# Fitting a minibinder to a sugar kinase

Our target was a sugar kinase, an enzyme of the kind that adds phosphate to sugars. The site was a helical stretch of its surface together with some neighbouring loops, and the binder was a 65-residue miniprotein with three helices.

Here is the target sequence: MNKVVLVTQKTRLQELLYKYNTREQAKFHIEHMGADFSDYIAEDEVYRRAVDAAKQISDKYARLTVIDKDFIPNMLFGKDDVVVALGRDGLVCNTMKYLDGQKLIGVNPDPCRWDGVLLPYEAKQLDEVLPKAFNDNCDVKMVTMAKATTNDGQEMLAVNDFFIGPNSHISARYDITTTNNEGQVVTEYQSSSGIIVSTGIGQTGWYKSIIAQAKASFEVFGYHCDKEYENIRWEDKKLSYVVREPFPSNTTDVSIVFGTIKEGQPFKVLSKMSEKGVIFSDGMESDAIEFNAGIEVNIGIAEARGCLVR

And here is the starting binder: SLEELAKLAVDKSGKDETIKRLEKVAERFEKGAKELEEKGEKGPPYYHYKALAKQTRKIIEKLKQ

Predicted structure:
Amino acid sequence: MNKVVLVTQKTRLQELLYKYNTREQAKFHIEHMGADFSDYIAEDEVYRRAVDAAKQISDKYARLTVIDKDFIPNMLFGKDDVVVALGRDGLVCNTMKYLDGQKLIGVNPDPCRWDGVLLPYEAKQLDEVLPKAFNDNCDVKMVTMAKATTNDGQEMLAVNDFFIGPNSHISARYDITTTNNEGQVVTEYQSSSGIIVSTGIGQTGWYKSIIAQAKASFEVFGYHCDKEYENIRWEDKKLSYVVREPFPSNTTDVSIVFGTIKEGQPFKVLSKMSEKGVIFSDGMESDAIEFNAGIEVNIGIAEARGCLVR
Amino acid sequence: SLEELAKLAVDKSGKDETIKRLEKVAERFEKGAKELEEKGEKGPPYYHYKALAKQTRKIIEKLKQ
Repeated sequence: MNKVVLVTQKTRLQELLYKYNTREQAKFHIEHMGADFSDYIAEDEVYRRAVDAAKQISDKYARLTVIDKDFIPNMLFGKDDVVVALGRDGLVCNTMKYLDGQKLIGVNPDPCRWDGVLLPYEAKQLDEVLPKAFNDNCDVKMVTMAKATTNDGQEMLAVNDFFIGPNSHISARYDITTTNNEGQVVTEYQSSSGIIVSTGIGQTGWYKSIIAQAKASFEVFGYHCDKEYENIRWEDKKLSYVVREPFPSNTTDVSIVFGTIKEGQPFKVLSKMSEKGVIFSDGMESDAIEFNAGIEVNIGIAEARGCLVR
Repeated sequence: SLEELAKLAVDKSGKDETIKRLEKVAERFEKGAKELEEKGEKGPPYYHYKALAKQTRKIIEKLKQ
């Protein structure tokens, strides 16, 4: 039996209406902040039409289950389910983390308002893509995700990146273990502003801004940093990492500052922080795992891959 | 830190040249933030670019005094 799971999210207007008792109160606050309340209404109307279209079309080809993004962690996805994320790139990423081989279709509800690299379809195009997806007659891209596992049994996936470090302005302290360019496993004790581990999809995110910061350090001295690092493709089974603002001292080193993590290579971080250590994925700080002294995280390539319909 | 590096660069290349370089750096960070804003992405990378741009502009101001 064919099944579609349609994942939706609340619009800006819907979020405001939960916060304020009346539409007039919501309007007053938005306009007081200098924003256009009619734009909130327009966004909501376009989104709701896209949801309705997606529902009507999905019903033609499958049983339909509609869930809000907040219910994704509680959803039991069937092996052969086709999952439709109707929203922005972030919704596609968040949904992907809970799938194990199910085809995922990103649908842009409002192409006039934004575009997204993970949003190749509009709702009406589901009429073409859904039958192909159920018949295994569609092109897919198998997207590499990163996986963090801790020695206390916690797990976390990232579609873009992991952050490992402090949740405040203090320095993080930890032992970092990686494989160097000579194939040797090396460990050093570091003080830094944290570590970013990035997938191929994540190359345009936080990792990019950290590299830009590093290039700035050379350019202030007039050095030309023309060397382009080789980008990791979405399907490549390797990750990149960068250490933010490593600080050398008598007891800390700065030898391991950026590199790659290949399949089978260890990448471990052992926390030496008494407090304020965190690990989170894809910018979701609210879901952070504590990373305090004695916790060791291993980061590698997730066995599960995102099956993104192109 | 970028401020410490800027002081060393002034000693080596002079104040005016260092300011020129820092202005290019600030513009790149500002461009990075703007590109993310146009995509509607105001997460950690956006705020990181904003913070870097602000820090760089502050250093430029100090050097021009």

Every structure and binding effect that follows was computed, so please don't take any of them as a laboratory measurement.

In the starting model, the binder's first helix lay against target Ser217, Val220 and Phe221. Its second helix ran past target Ala212, Ala216 and Glu219, and its third met target Trp206, Ser209 and Gln213. Each trial made one swap in the parent sequence, meaning the best design up to that point.

## The second helix and target Lys208

We began with binder Gly32 to Glu, and with that swap installed, the design was predicted to be a superior binder. Glycine had made no lasting contact with the target, whereas glutamate formed a salt bridge with target Lys208. Binder Phe29 lost its contact with target Gln213, but the new charge pair presumably outweighed that, and glutamate also suits a helix better than glycine does. Glu32 was carried forward.

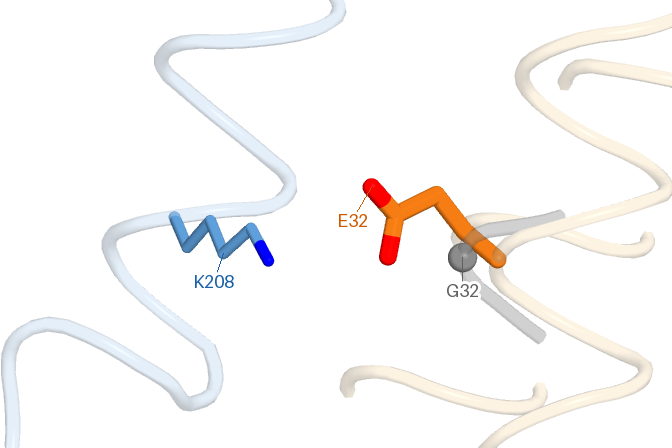
Binder Gly32 to Glu beside target Lys208, with the old residue in gray, the new side chain in orange and the target in blue. Throughout, dashed lines are the polar contacts of just the one model drawn; the discussion ignores those that don't recur across predictions.

## The third helix along target Trp206 and Ser209

Trial 2 swapped binder Pro44 to Lys. Benchmarked against the parent sequence, it ranked about equally for predicted binding. Both residues rested against target Trp206, and lysine added a salt bridge to target Glu285. Perhaps that gain was offset by trading a rigid ring for a flexible chain. Proline stayed.

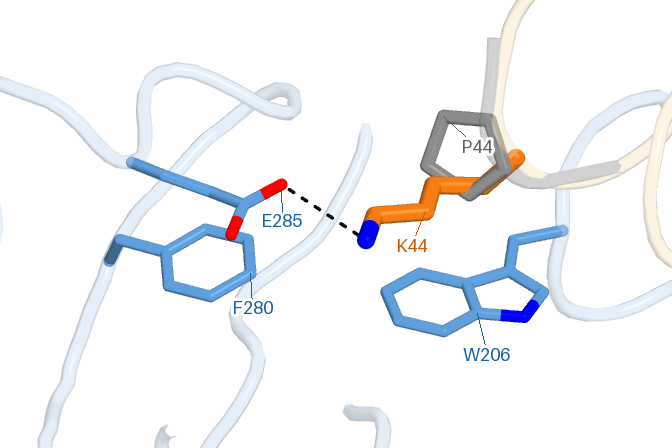
Binder Pro44 to Lys, with target Trp206, Phe280 and Glu285.

Next came binder Tyr49 to Met, and the computed verdict was severely detrimental. The tyrosine had lain against target Ser209. With methionine, the binder could not be placed reliably on the target, so we had no trustworthy new contacts to interpret. The swap was dropped.

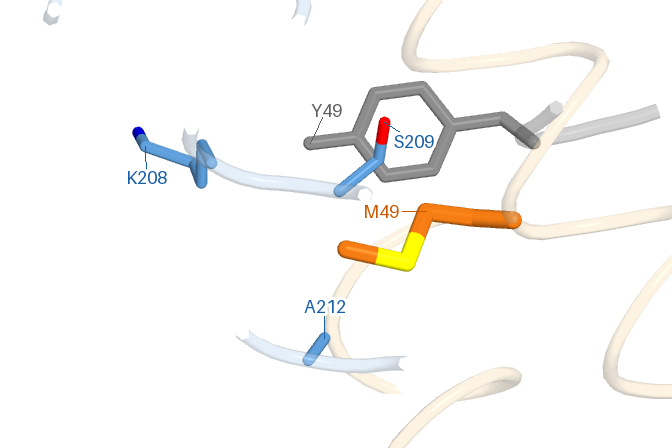
Binder Tyr49 to Met, with target Lys208, Ser209 and Ala212.

With binder His48 to Thr in trial 4, the design was predicted to be a far inferior binder. Histidine had hydrogen bonded to target Ser209 and Gln213 while nestling against both and against Ile210. The variant's position on the target was again uncertain, but a short, branched threonine probably could not span those partners. Histidine was retained.

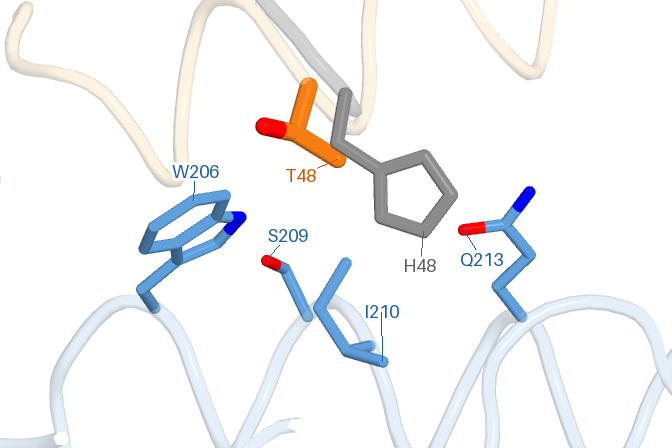
Binder His48 to Thr among target Trp206, Ser209, Ile210 and Gln213.

## The first helix and target Ser217

Trial 5, binder Leu5 to Asp, ranked about level with the parent sequence for predicted binding. Leucine had leaned on target Ser217 and Phe221. Aspartate kept the phenylalanine contact and hydrogen bonded to the serine, while binder Leu2 picked up target Ala216. This looked like an even trade, and Leu5 remained.

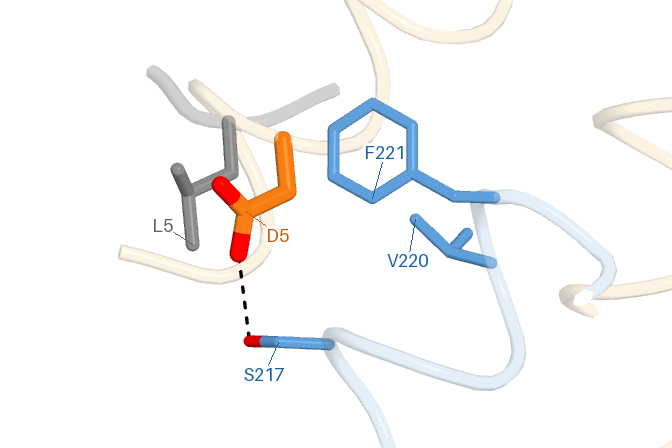
Binder Leu5 to Asp near target Ser217, Val220 and Phe221.

## Farther along the third helix

For binder Gln55 to Glu, the computed verdict was inconsequential. Neither side chain held on to the target, so the added charge apparently had nothing to attract or repel. The parent sequence was unchanged.

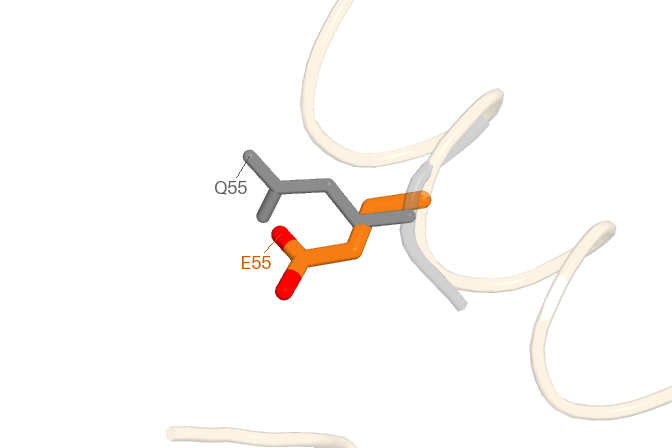
Binder Gln55 to Glu, with no target residue near enough to draw.

## The binder loop and target Asp115

Trial 7 installed binder Gly40 to Ile, and the prediction was a stronger binder. Glycine had only grazed target Arg88. Isoleucine hydrogen bonded to that arginine through its backbone and settled against target Asp115.

Other residues responded too. Binder Glu41 came against target Arg88 and hydrogen bonded to the backbone of target Gly90, while binder Arg21 gained a hydrogen bond to the backbone of target Phe221. A branched residue restricts a loop far more than glycine does, which may have held this one in a useful shape. Ile40 joined Glu32 in the parent sequence.

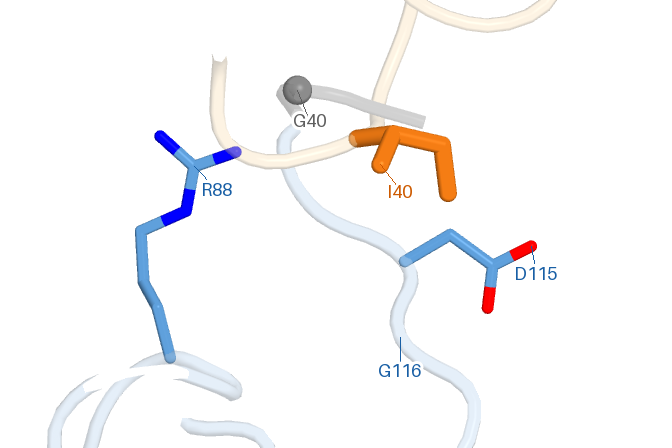
Binder Gly40 to Ile, with the old binder overlaid on the new pose beside target Arg88, Asp115 and Gly116.

## The start of the first helix

Set against that parent sequence, binder Leu2 to Met ranked higher for predicted binding. Leucine had just brushed target Val220, while methionine lay across both Val220 and Ala216. Its longer, unbranched chain seemed better able to reach this nonpolar patch. Binder Arg21 gave up its recent hydrogen bond to target Phe221, but Met2 was carried forward.

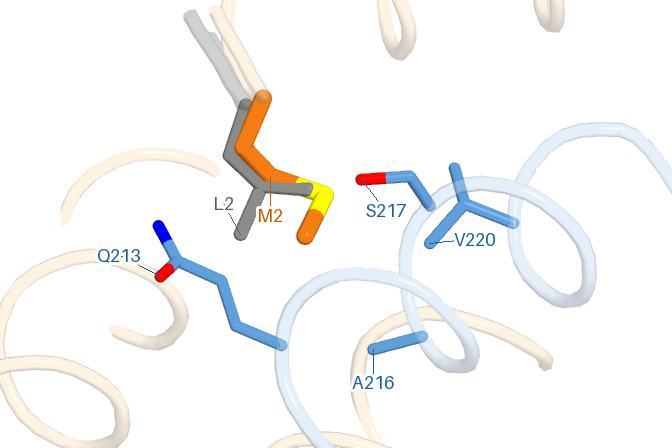
Binder Leu2 to Met, with target Gln213, Ala216, Ser217 and Val220.

## Back along the third helix

Trial 9 revisited binder Pro44 to Lys, now alongside Ile40 and Met2, and the computed verdict was strongly detrimental. As before, lysine kept the contact with target Trp206 and paired with Glu285. This time, though, binder Lys39 lost its backbone hydrogen bond to target Arg88, and binder Ile40 replaced it against target Arg113 and Trp114. Proline may have supported the loop arrangement of this newer parent sequence, which would explain why a once neutral swap became costly.

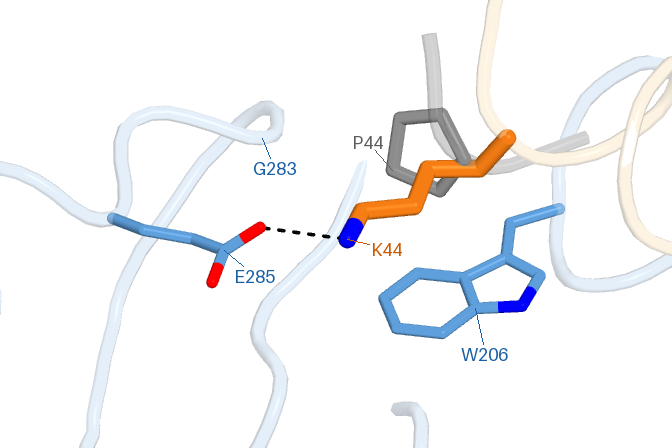
Binder Pro44 to Lys, with target Trp206, Gly283 and Glu285.

With binder Tyr49 to Phe installed, the design was expected to bind far more weakly. The ring still touched target Ser209 and also reached Ala212, but binder Lys39 again lost its backbone bond to target Arg88. Both phenylalanine and methionine lack tyrosine's hydroxyl, so that group may have mattered, although the contacts showed no hydrogen bond from it to the target. Tyrosine stayed.

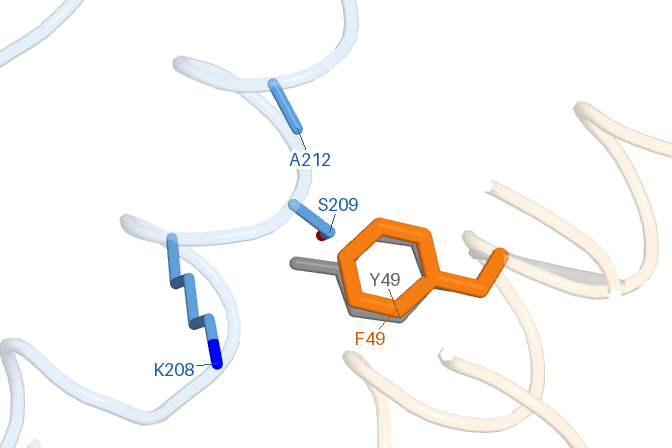
Binder Tyr49 to Phe beside target Lys208, Ser209 and Ala212.

In trial 11, binder His48 to Asn ranked far below the parent sequence for predicted binding. Asparagine still touched and hydrogen bonded to target Ser209, but it no longer engaged Gln213 or Ile210. Taken with the threonine trial, this suggested that polarity alone could not replace the reach and flat face of the histidine ring. His48 was kept.

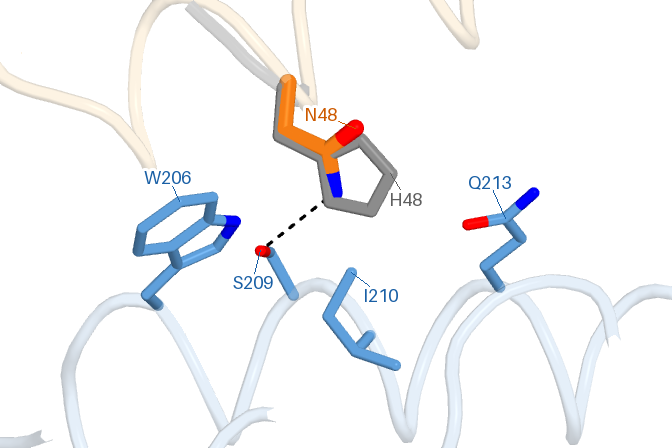
Binder His48 to Asn among target Trp206, Ser209, Ile210 and Gln213.

## The binder loop at target Arg88 and Gly90

For binder Glu41 to Ser, the computed verdict was detrimental. Glutamate had lain along target Arg88 and hydrogen bonded to the backbone of Gly90. Serine, seemingly too short, scarcely reached the arginine and lost that bond. Binder Lys39 also let go of target Arg88, Arg113 and Trp114. The swap was set aside.

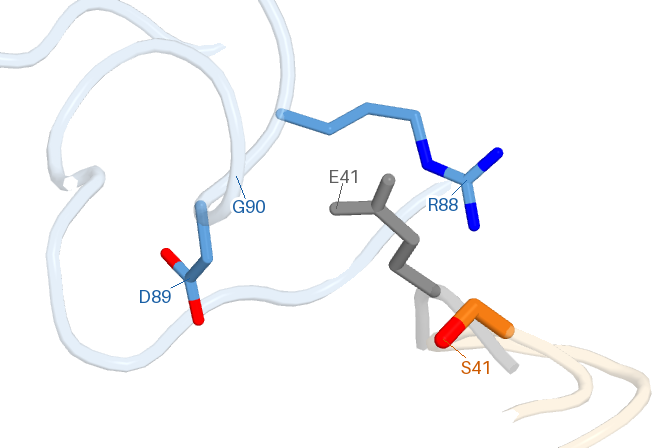
Binder Glu41 to Ser, with target Arg88, Asp89 and Gly90.

With binder Glu41 to Tyr instead, the prediction was a much poorer binder. Tyrosine maintained contact with target Arg88 but made no bond to Gly90, and binder Lys39 lost the same partners. New contacts from binder Ile40 to target Arg113 and Trp114, and from binder Tyr49 to target Ala212, did not compensate. Both trials hinted that glutamate's hydrogen bond helped position the loop, and Glu41 stayed.

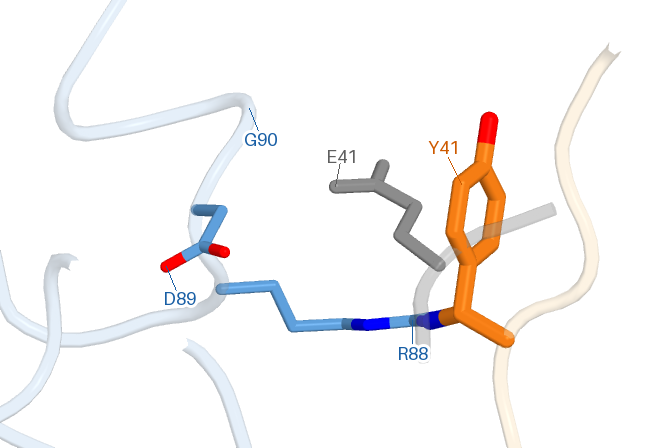
Binder Glu41 to Tyr, with target Arg88, Asp89 and Gly90.

## Around target Val220 and Glu219

Trial 14 swapped binder Ala6 to Glu in the first helix, and it ranked lower than the parent sequence for predicted binding. Alanine had lightly touched target Val220, and glutamate found no stable partner. So small a change in contacts explained little, though a charge may have been unwelcome beside this nonpolar patch. Alanine remained.

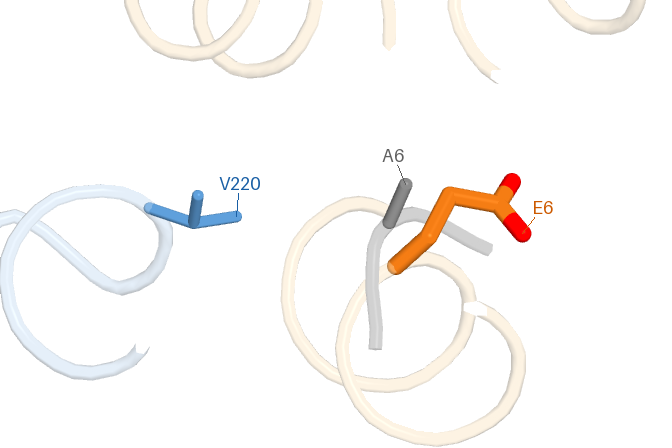
Binder Ala6 to Glu near target Val220.

For binder Arg28 to Leu, in the second helix, the computed verdict was unfavorable. Arginine had formed a salt bridge with target Glu219, while the shorter, uncharged leucine made no persistent contact. Losing that charge pair was the likely cost, and arginine was kept.

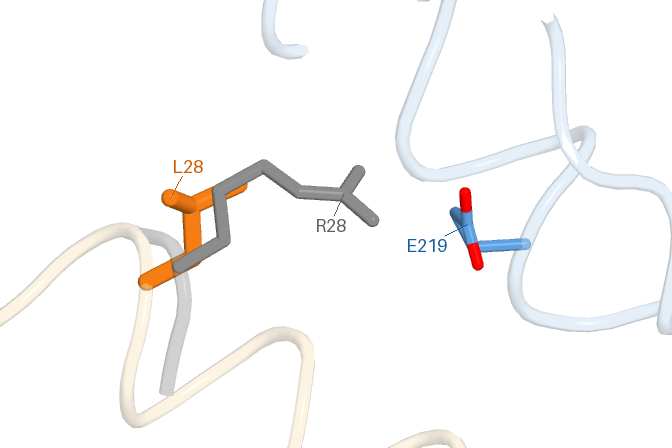
Binder Arg28 to Leu opposite target Glu219.

## The whole interface

The best design combined Gly32 to Glu, Gly40 to Ile and Leu2 to Met. It ranked far above the starting binder for predicted binding, and its interface was modelled with confidence.

Here is its sequence: SMEELAKLAVDKSGKDETIKRLEKVAERFEKEAKELEEKIEKGPPYYHYKALAKQTRKIIEKLKQ

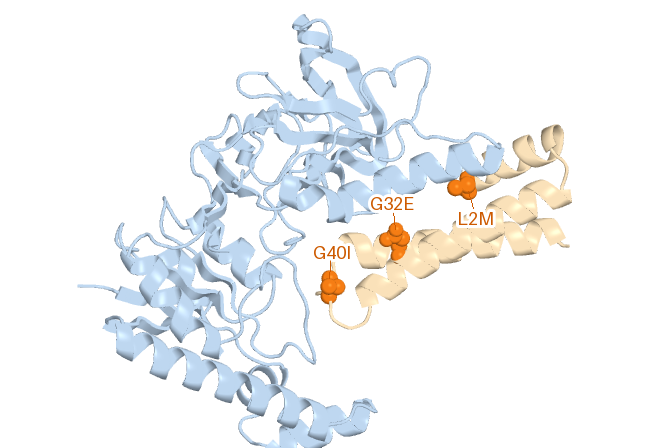
The final complex, with the target in pale blue, the binder in pale orange and the changed side chains as orange spheres.

So what did this target want? On the binder's third helix, the predictions favored His48 spanning target Ser209 and Gln213, Tyr49 against Ser209, and a rigid Pro44 by Trp206. On the second helix they favored complementary charges, with binder Glu32 facing target Lys208 and binder Arg28 facing target Glu219. On the first, they favored a long nonpolar Met2 over target Ala216 and Val220, with a small Ala6 nearby. In the loop, they favored binder Ile40 against target Asp115 and binder Glu41 reaching target Gly90, with binder Lys39 seated on target Arg88, Arg113 and Trp114.

Binder positions 5 and 55 tolerated an acid without benefit. The predictions argued against smaller polar residues at 48, losing the tyrosine at 49, an acid at 6, removing the charge at 28, and swaps that loosened Lys39, even when they added contacts elsewhere.